The starting design was a helical minibinder of 64 residues, modelled against 5-methylcytosine-specific restriction enzyme A from Pseudomonadota.

Target: MDEPGRTEAREFYEGRPLSVQTTRYERDPNARGASLAQHGYSCAACGFNFGAVYGPVAEHYIQVHHLNPVSSHGAAVAINPITDMRPLCANCHAVAHFKNPPYTVEEIIYFIHKEQTS

Starting design: SEEEKVRFYGALLVRKILEDPGAAEMTDEELERFFVENGMSPKDAREFVPVAREIVRRIFPGLR

In silico complex, binder last:
């Protein structure tokens, strides 16, 4: 008997917590590499660039962190690691993980902006 | 709270631009309308625009 679609069930349509999905992509070296090729090595939140400060020894060092994966209409979306991650320096990445679930890149930008404007 | 606004409404704007890059060219008035349509009061939407602009500037630097 024909069993169409049974083996191809898509789990992301089930409303699964998106933080689990984004953490998986952040650890995937191919996804990380594709994101950094698109976005470069300057921190999206503060602009710090390891290569600019420490020279060639550090020019490809940076971490990646996710944007908040909510659609413009509030629905869950499939994660695209190229568009949905941004470089974060070690300091901003550490601050993002001060809570669980982590602060998003957008929130880190806000914290920095708030302190720079009085 | 302002953190909650950033987490939700900042993210909605960022996602809108990812799906429709022309949204990065919205005027202040269009941004206010976008936030009001998504549940912000008109006063809060107006006050949020500068924060929203900084978020967009940092996340989409090539659009400026």
């Amino acid at each position: 008997m024909d069993e169409p679609g049974r083996t191809e069930a898509r789990e992301f349509y089930e409303g699964r917590p998106l933080s689990v999905q984004t953490t998986r992509y952040e650890r995937d070296p191919n996804a990380r590499g594709a994101s950094l090729a698109q976005h470069g090595y300057s921190c999206a939140a503060c602009g710090f660039n390891f290569g600019a400060v420490y020279g060639p020894v550090a020019e490809h060092y940076i971490q990646v962190h996710h944007l908040n994966p909510v659609s413009s209409h509030g629905a869950a979306v499939a994660i695209n690691p190229i568009t949905d991650m941004r470089p974060l320096c070690a300091n901003c990445h550490a601050v993002a993980h001060f809570k669980n679930p982590p602060y998003t890149v957008e929130e880190i930008i806000y914290f920095i902006h708030k302190e720079q404007t009085s | 709270s302002e953190e909650e606004k950033v987490r939700f409404y900042g993210a909605l704007l960022v996602r809108k631009i990812l799906e429709d890059p022309g949204a990065a060219e919205m005027t202040d008035e269009e941004l206010e309308r976008f936030f009001v349509e998504n549940g912000m009061s008109p006063k809060d939407a107006r006050e949020f625009v500068p924060v929203a602009r900084e978020i967009v500037r940092r996340i989409f630097p090539g659009l400026r």

The binder lay with its first and fourth helices against the target helix running from Val105 to His113. From the first, Glu2, Glu3 and Val6 together covered target Glu106, Glu107, Tyr110 and Phe111, while Arg7 and Arg15 formed salt bridges. From the fourth, Val51, Glu54, Ile55, Arg58 and Ile59 lined a surface around target Ile109. Every structure and outcome here was computed from a model of the interface, and none was measured. Each variant was built on and compared with the best design so far, called the reference.

The first variant combined R15T and K16N. Binder Arg15 had formed a salt bridge with target Asp84, while Lys16 had no stable contact. Relative to the reference, the pair made a far poorer predicted binder, which the model could not place with confidence. Threonine cannot replace that salt bridge, but both substitutions removed positive charge, so neither could be singled out.

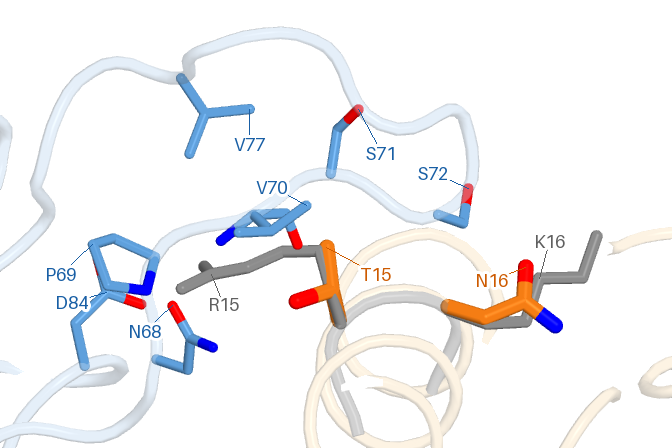
R15T and K16N near target Ser72 and Asp84, laid onto the reference pose, with old side chains gray, new ones orange and target residues blue. Dashes in these pictures mark polar contacts in a single prediction; the description keeps to bonds found in a majority of the models.

Next came V51F and R58Y, at binder positions that had rested on target Tyr110 and Ile109, respectively. From what the model said, they likely diminished binding. Phe51 spread across target Ile109, Tyr110 and His113, and Tyr58 extended to Ala44, Ala45 and Cys46. Binder Val14 gained contact with target Glu106, but Val6 and Ile55 lost it, suggesting that the rings shifted the fit without improving it.

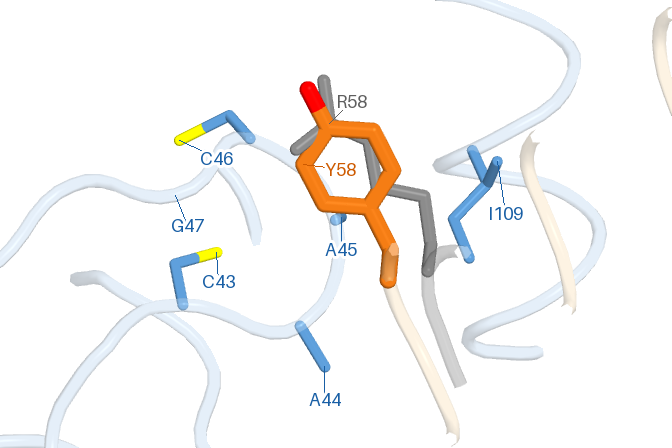
R58Y beside target Ala44, Ala45, Cys46 and Ile109.

R58L then changed the same arginine alone. Swapped into the reference, it impaired predicted binding. Leucine still touched target Ile109, but binder Arg7 lost its backbone hydrogen bond to target Asn68. Arginine offers both a greasy stem and a charged, hydrogen-bonding tip, and since tyrosine and leucine each lacked the charge, the tip may have mattered.

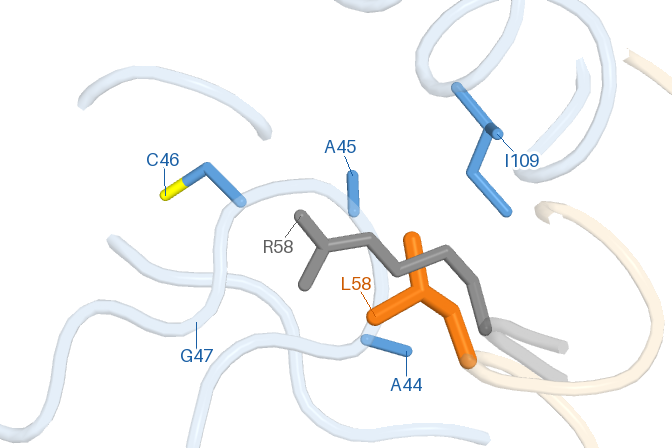
R58L between target Ile109 and the loop from Ala44 to Gly47.

K16E reversed the charge of a binder lysine with no lasting target partner. It made a much poorer predicted binder than the reference, with no reliable placement. Direct contacts did not explain this. Longer-range electrostatics or the binder's own stability may have been involved, and losing Lys16 might also have accounted for the first variant's result.

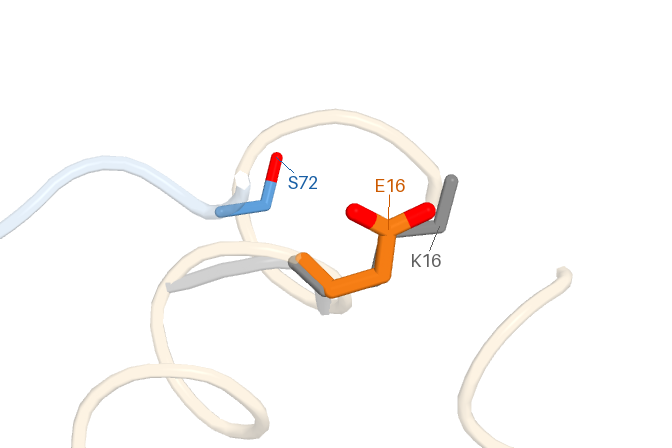
K16E near target Ser72, laid onto the reference pose.

F8A was paired with I59M. Binder Phe8 had no regular target contact, whereas Ile59 had nestled against target Leu67, Glu106 and Ile109 and made a backbone hydrogen bond to Arg86. According to the model, the pair likely had little effect on binding, so the reference stayed. Met59 kept the hydrogen bond and exchanged Glu106 for Val105. The site appeared to accept a flexible hydrophobic chain, though opposing effects of the substitutions could have cancelled.

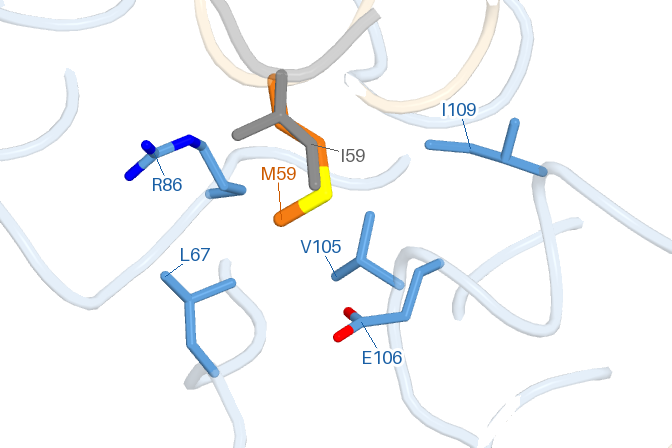
I59M among target Leu67, Arg86, Val105, Glu106 and Ile109.

Another variant put I59W at that site together with E19Q, where the binder's glutamate had no consistent contact. Introduced into the reference, these severely impaired predicted binding, and the model found no convincing arrangement. Tryptophan may have been too bulky for the space isoleucine filled, although E19Q could have contributed.

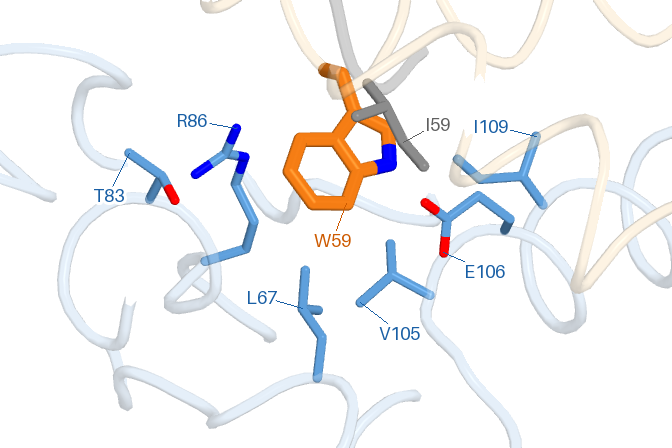
I59W with target Leu67, Thr83, Arg86, Val105, Glu106 and Ile109.

V6A shortened a binder side chain that had touched target Glu106, Glu107 and Tyr110. It made a better predicted binder and became the reference. Ala6 touched only Tyr110, which binder Glu3 now reached as well. Trimming the branched valine perhaps relieved crowding beside the target's glutamates, and alanine also suits a helix better. A residue can thus touch less of the target and still fit better.

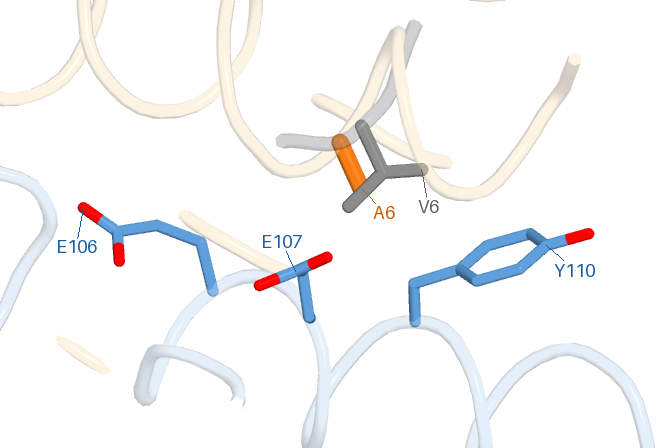
V6A facing target Glu106, Glu107 and Tyr110.

E3W and K16D followed. Binder Glu3 now lay against target Tyr110 and Phe111, and Lys16 still lacked a regular partner. The model indicated that binding likely fell sharply, and it gave no trustworthy pose. Because an acid at position 16 had already been enough to do this, the result said little about tryptophan at position 3.

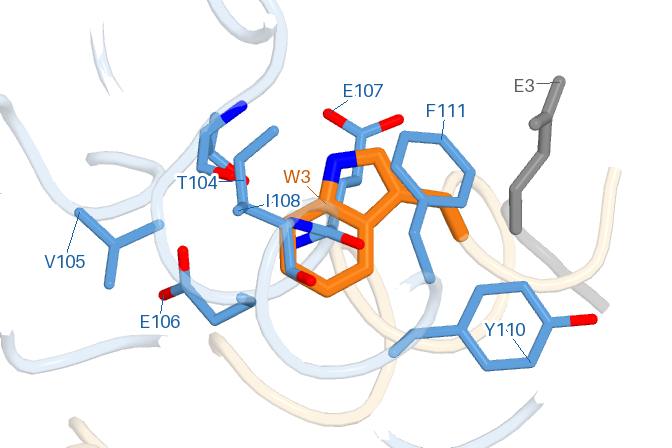
E3W near target Glu107, Tyr110 and Phe111, laid onto the reference pose.

G62H added a side chain in a binder loop that made no persistent target contact there. Swapped into the reference, it left predicted binding essentially unaltered and was not kept. His62 found no partner either, which probably explained the indifference.

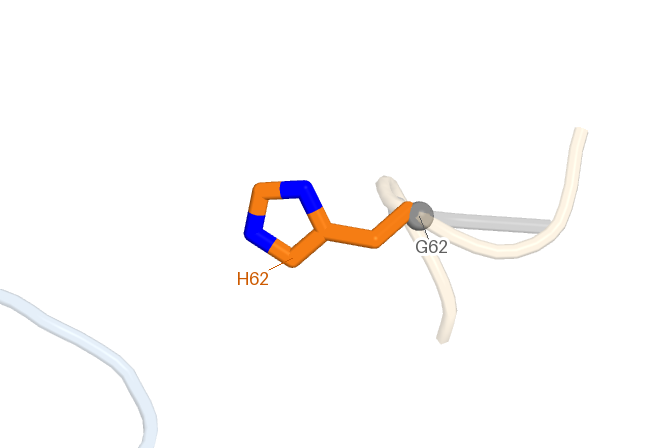
G62H, with no target residue close enough to be drawn.

R7H came with E19H. Binder Arg7 had formed a salt bridge with target Glu107 and hydrogen bonds with Asn68 and the Pro102 backbone, despite lying near the like-charged Lys99. In this reference, binder Glu19 hydrogen-bonded to target Ser72. The variant was a far poorer predicted binder, and its position was uncertain. Shorter and mostly uncharged, histidine would struggle to replace Arg7, but the change at position 19 may have shared responsibility.

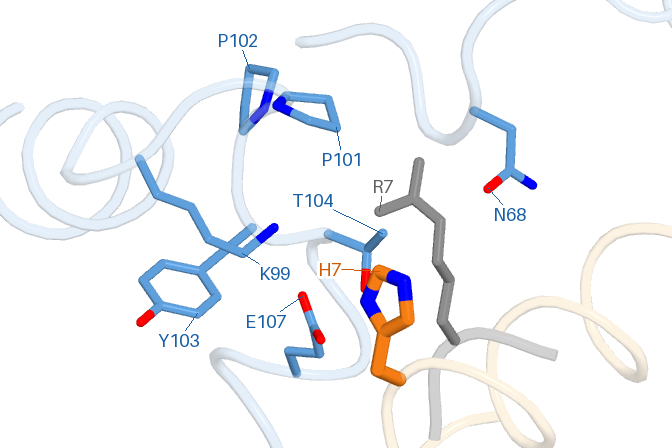
R7H near target Asn68, Lys99, Pro102 and Glu107.

I59M returned, this time with L18D. Binder Leu18 had only grazed target Asp84 and Arg86, and Ile59 still sat against Leu67, Glu106 and Ile109. From what the model said, the pair likely enhanced binding, and it became the reference. Asp18 settled against target Thr83, while Met59 kept the backbone bond to Arg86 and packed against Arg86, Val105, Glu106 and Ile109. Binder Val14 reached target Glu106 and Arg58 bonded to the Cys46 backbone, though contacts with Asn68 were lost. Aspartate may have suited this polar edge better than leucine, but neither substitution was tested alone.

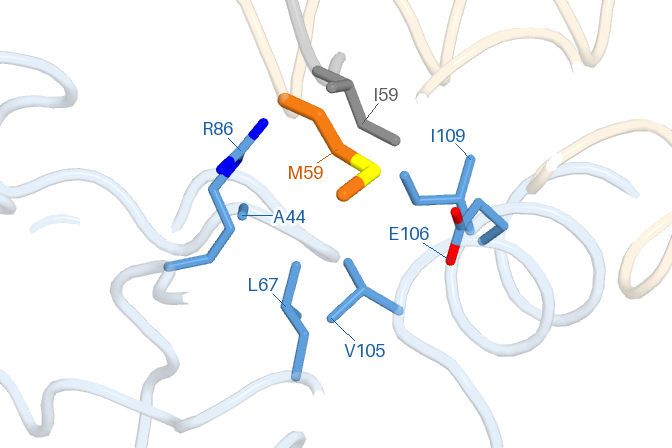
I59M surrounded by target Leu67, Arg86, Val105, Glu106 and Ile109.

M59Y replaced the methionine that now filled the space between target Arg86, Val105, Glu106 and Ile109. Placed in the reference, it greatly impaired predicted binding. Yet Tyr59 kept those partners, reached Leu67 and added a hydrogen bond to Glu106. Binder Val14 lost its contact with Glu106, hinting that the rigid ring disturbed the surrounding fit, as tryptophan may have done. Extra contacts need not compensate for an awkward shape.

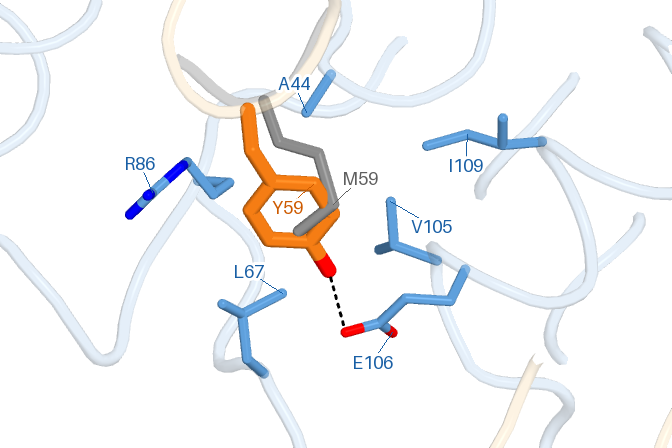
M59Y among target Leu67, Arg86, Val105, Glu106 and Ile109.

E2P and I55V altered binder residues that had touched target Tyr110 and the Glu106–Ile109 surface, respectively. They made a roughly equivalent predicted binder, and the reference was retained. Both new residues kept the old partners. Proline is often tolerated at the start of a helix, and valine preserves isoleucine's branched, hydrophobic character.

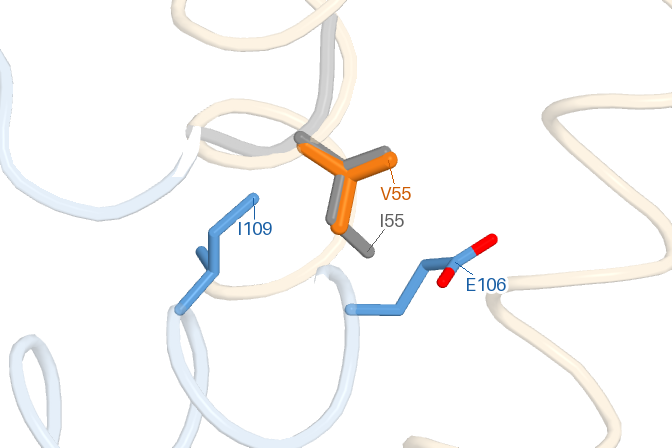
I55V against target Glu106 and Ile109.

D18E lengthened the binder aspartate that rested on target Thr83. The model suggested that this likely diminished binding. Glu18 touched the same threonine, so the contacts offered no explanation. With the charge unchanged, a preference for a shorter side chain was plausible, and would also fit the earlier replacement of leucine.

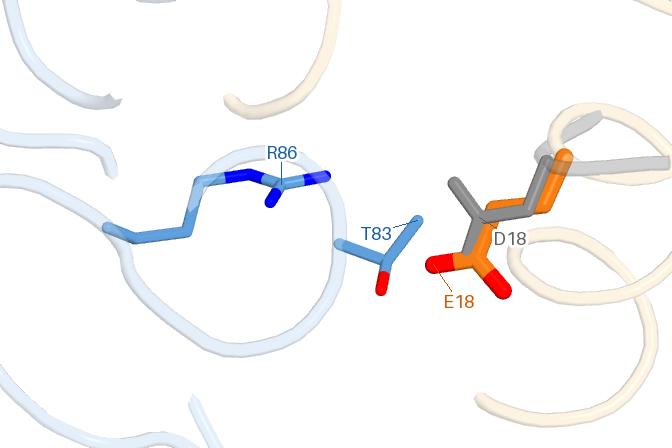
D18E beside target Thr83 and Arg86.

E3L and E54I replaced two binder glutamates. Glu3 had touched target Phe111, and Glu54 had only brushed Ile109 and His113. Swapped in together, the substitutions boosted predicted binding, and the variant became the reference. Leu3 covered target Glu107, Tyr110 and Phe111, while Ile54 packed against Ile109 and His113. Binder Arg7 and Arg58 lost hydrogen bonds to the target backbone, but better hydrophobic coverage apparently outweighed that. The share of each substitution remained unknown.

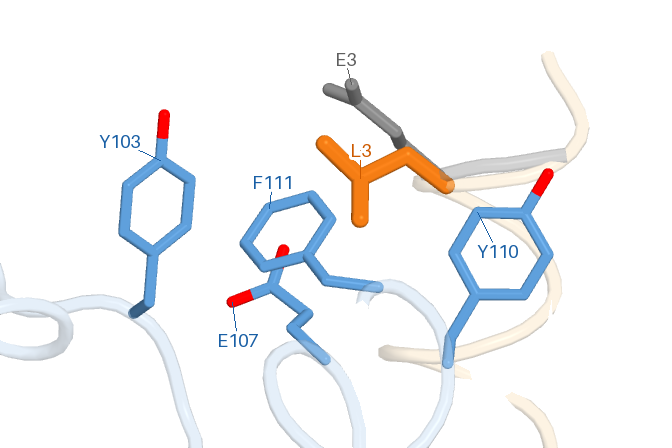
E3L against target Glu107, Tyr110 and Phe111.

E2M was combined with V14Y. Binder Glu2 had lain on target Tyr110, and Val14 on Glu106. Relative to the reference, this was a far poorer predicted binder. Met2 stayed on Tyr110, while Tyr14 reached Leu67 and hydrogen-bonded to the Thr83 backbone. Binder Asp18 lost its contact with Thr83 and Met59 its packing against Arg86, so the tyrosine may have displaced its neighbors, although E2M could not be excluded.

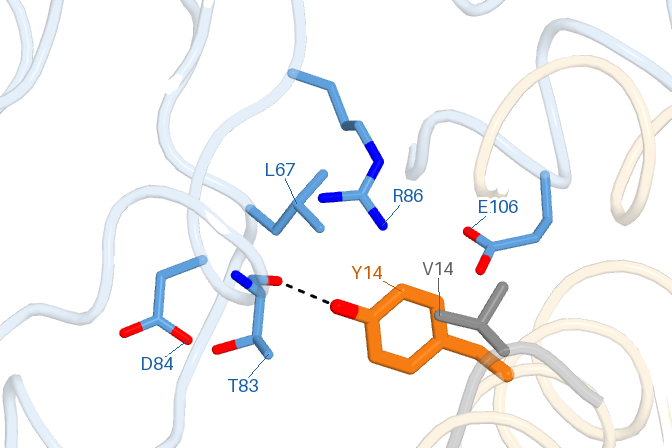
V14Y near target Leu67, Thr83, Arg86 and Glu106.

The best design overall carried E3L, V6A, L18D, E54I and I59M. It had a confidently modelled interface and was predicted to bind far better than the start.

Final design: SELEKARFYGALLVRKIDEDPGAAEMTDEELERFFVENGMSPKDAREFVPVARIIVRRMFPGLR

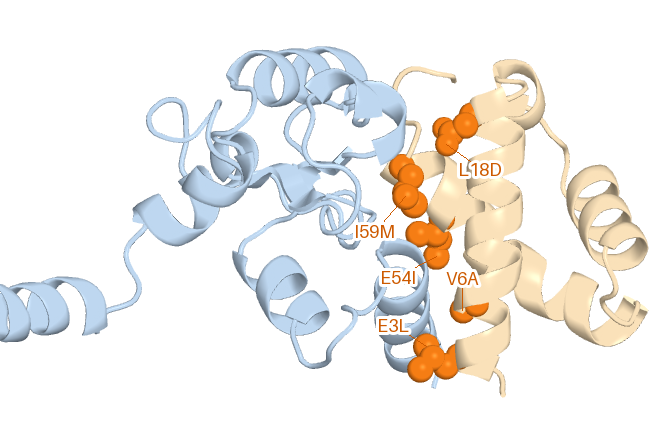
The final complex, with the target pale blue, the binder pale orange and side chains that differ from the start as orange spheres.

On this target, the predictions favored close-fitting aliphatic side chains along the helix from Val105 to His113. Binder Leu3 and a small Ala6 covered the region of target Tyr110 and Phe111, while Ile54 and Ile55 gathered around Ile109. Position 59 accepted isoleucine or methionine, with its backbone bonded to target Arg86. Around this core, the favored design had Arg7 paired with target Glu107, Arg58 against the loop from Ala44 to Gly47, a compact Val14 on Glu106 and a short Asp18 on Thr83.

The predictions argued most clearly against glutamate in place of Lys16, tyrosine at position 59, leucine at 58 and glutamate at 18. With less certainty, because those substitutions came in pairs, they also favored keeping Arg7, Arg15 and Glu19 and avoiding aromatic rings at binder positions 14, 51 and 58.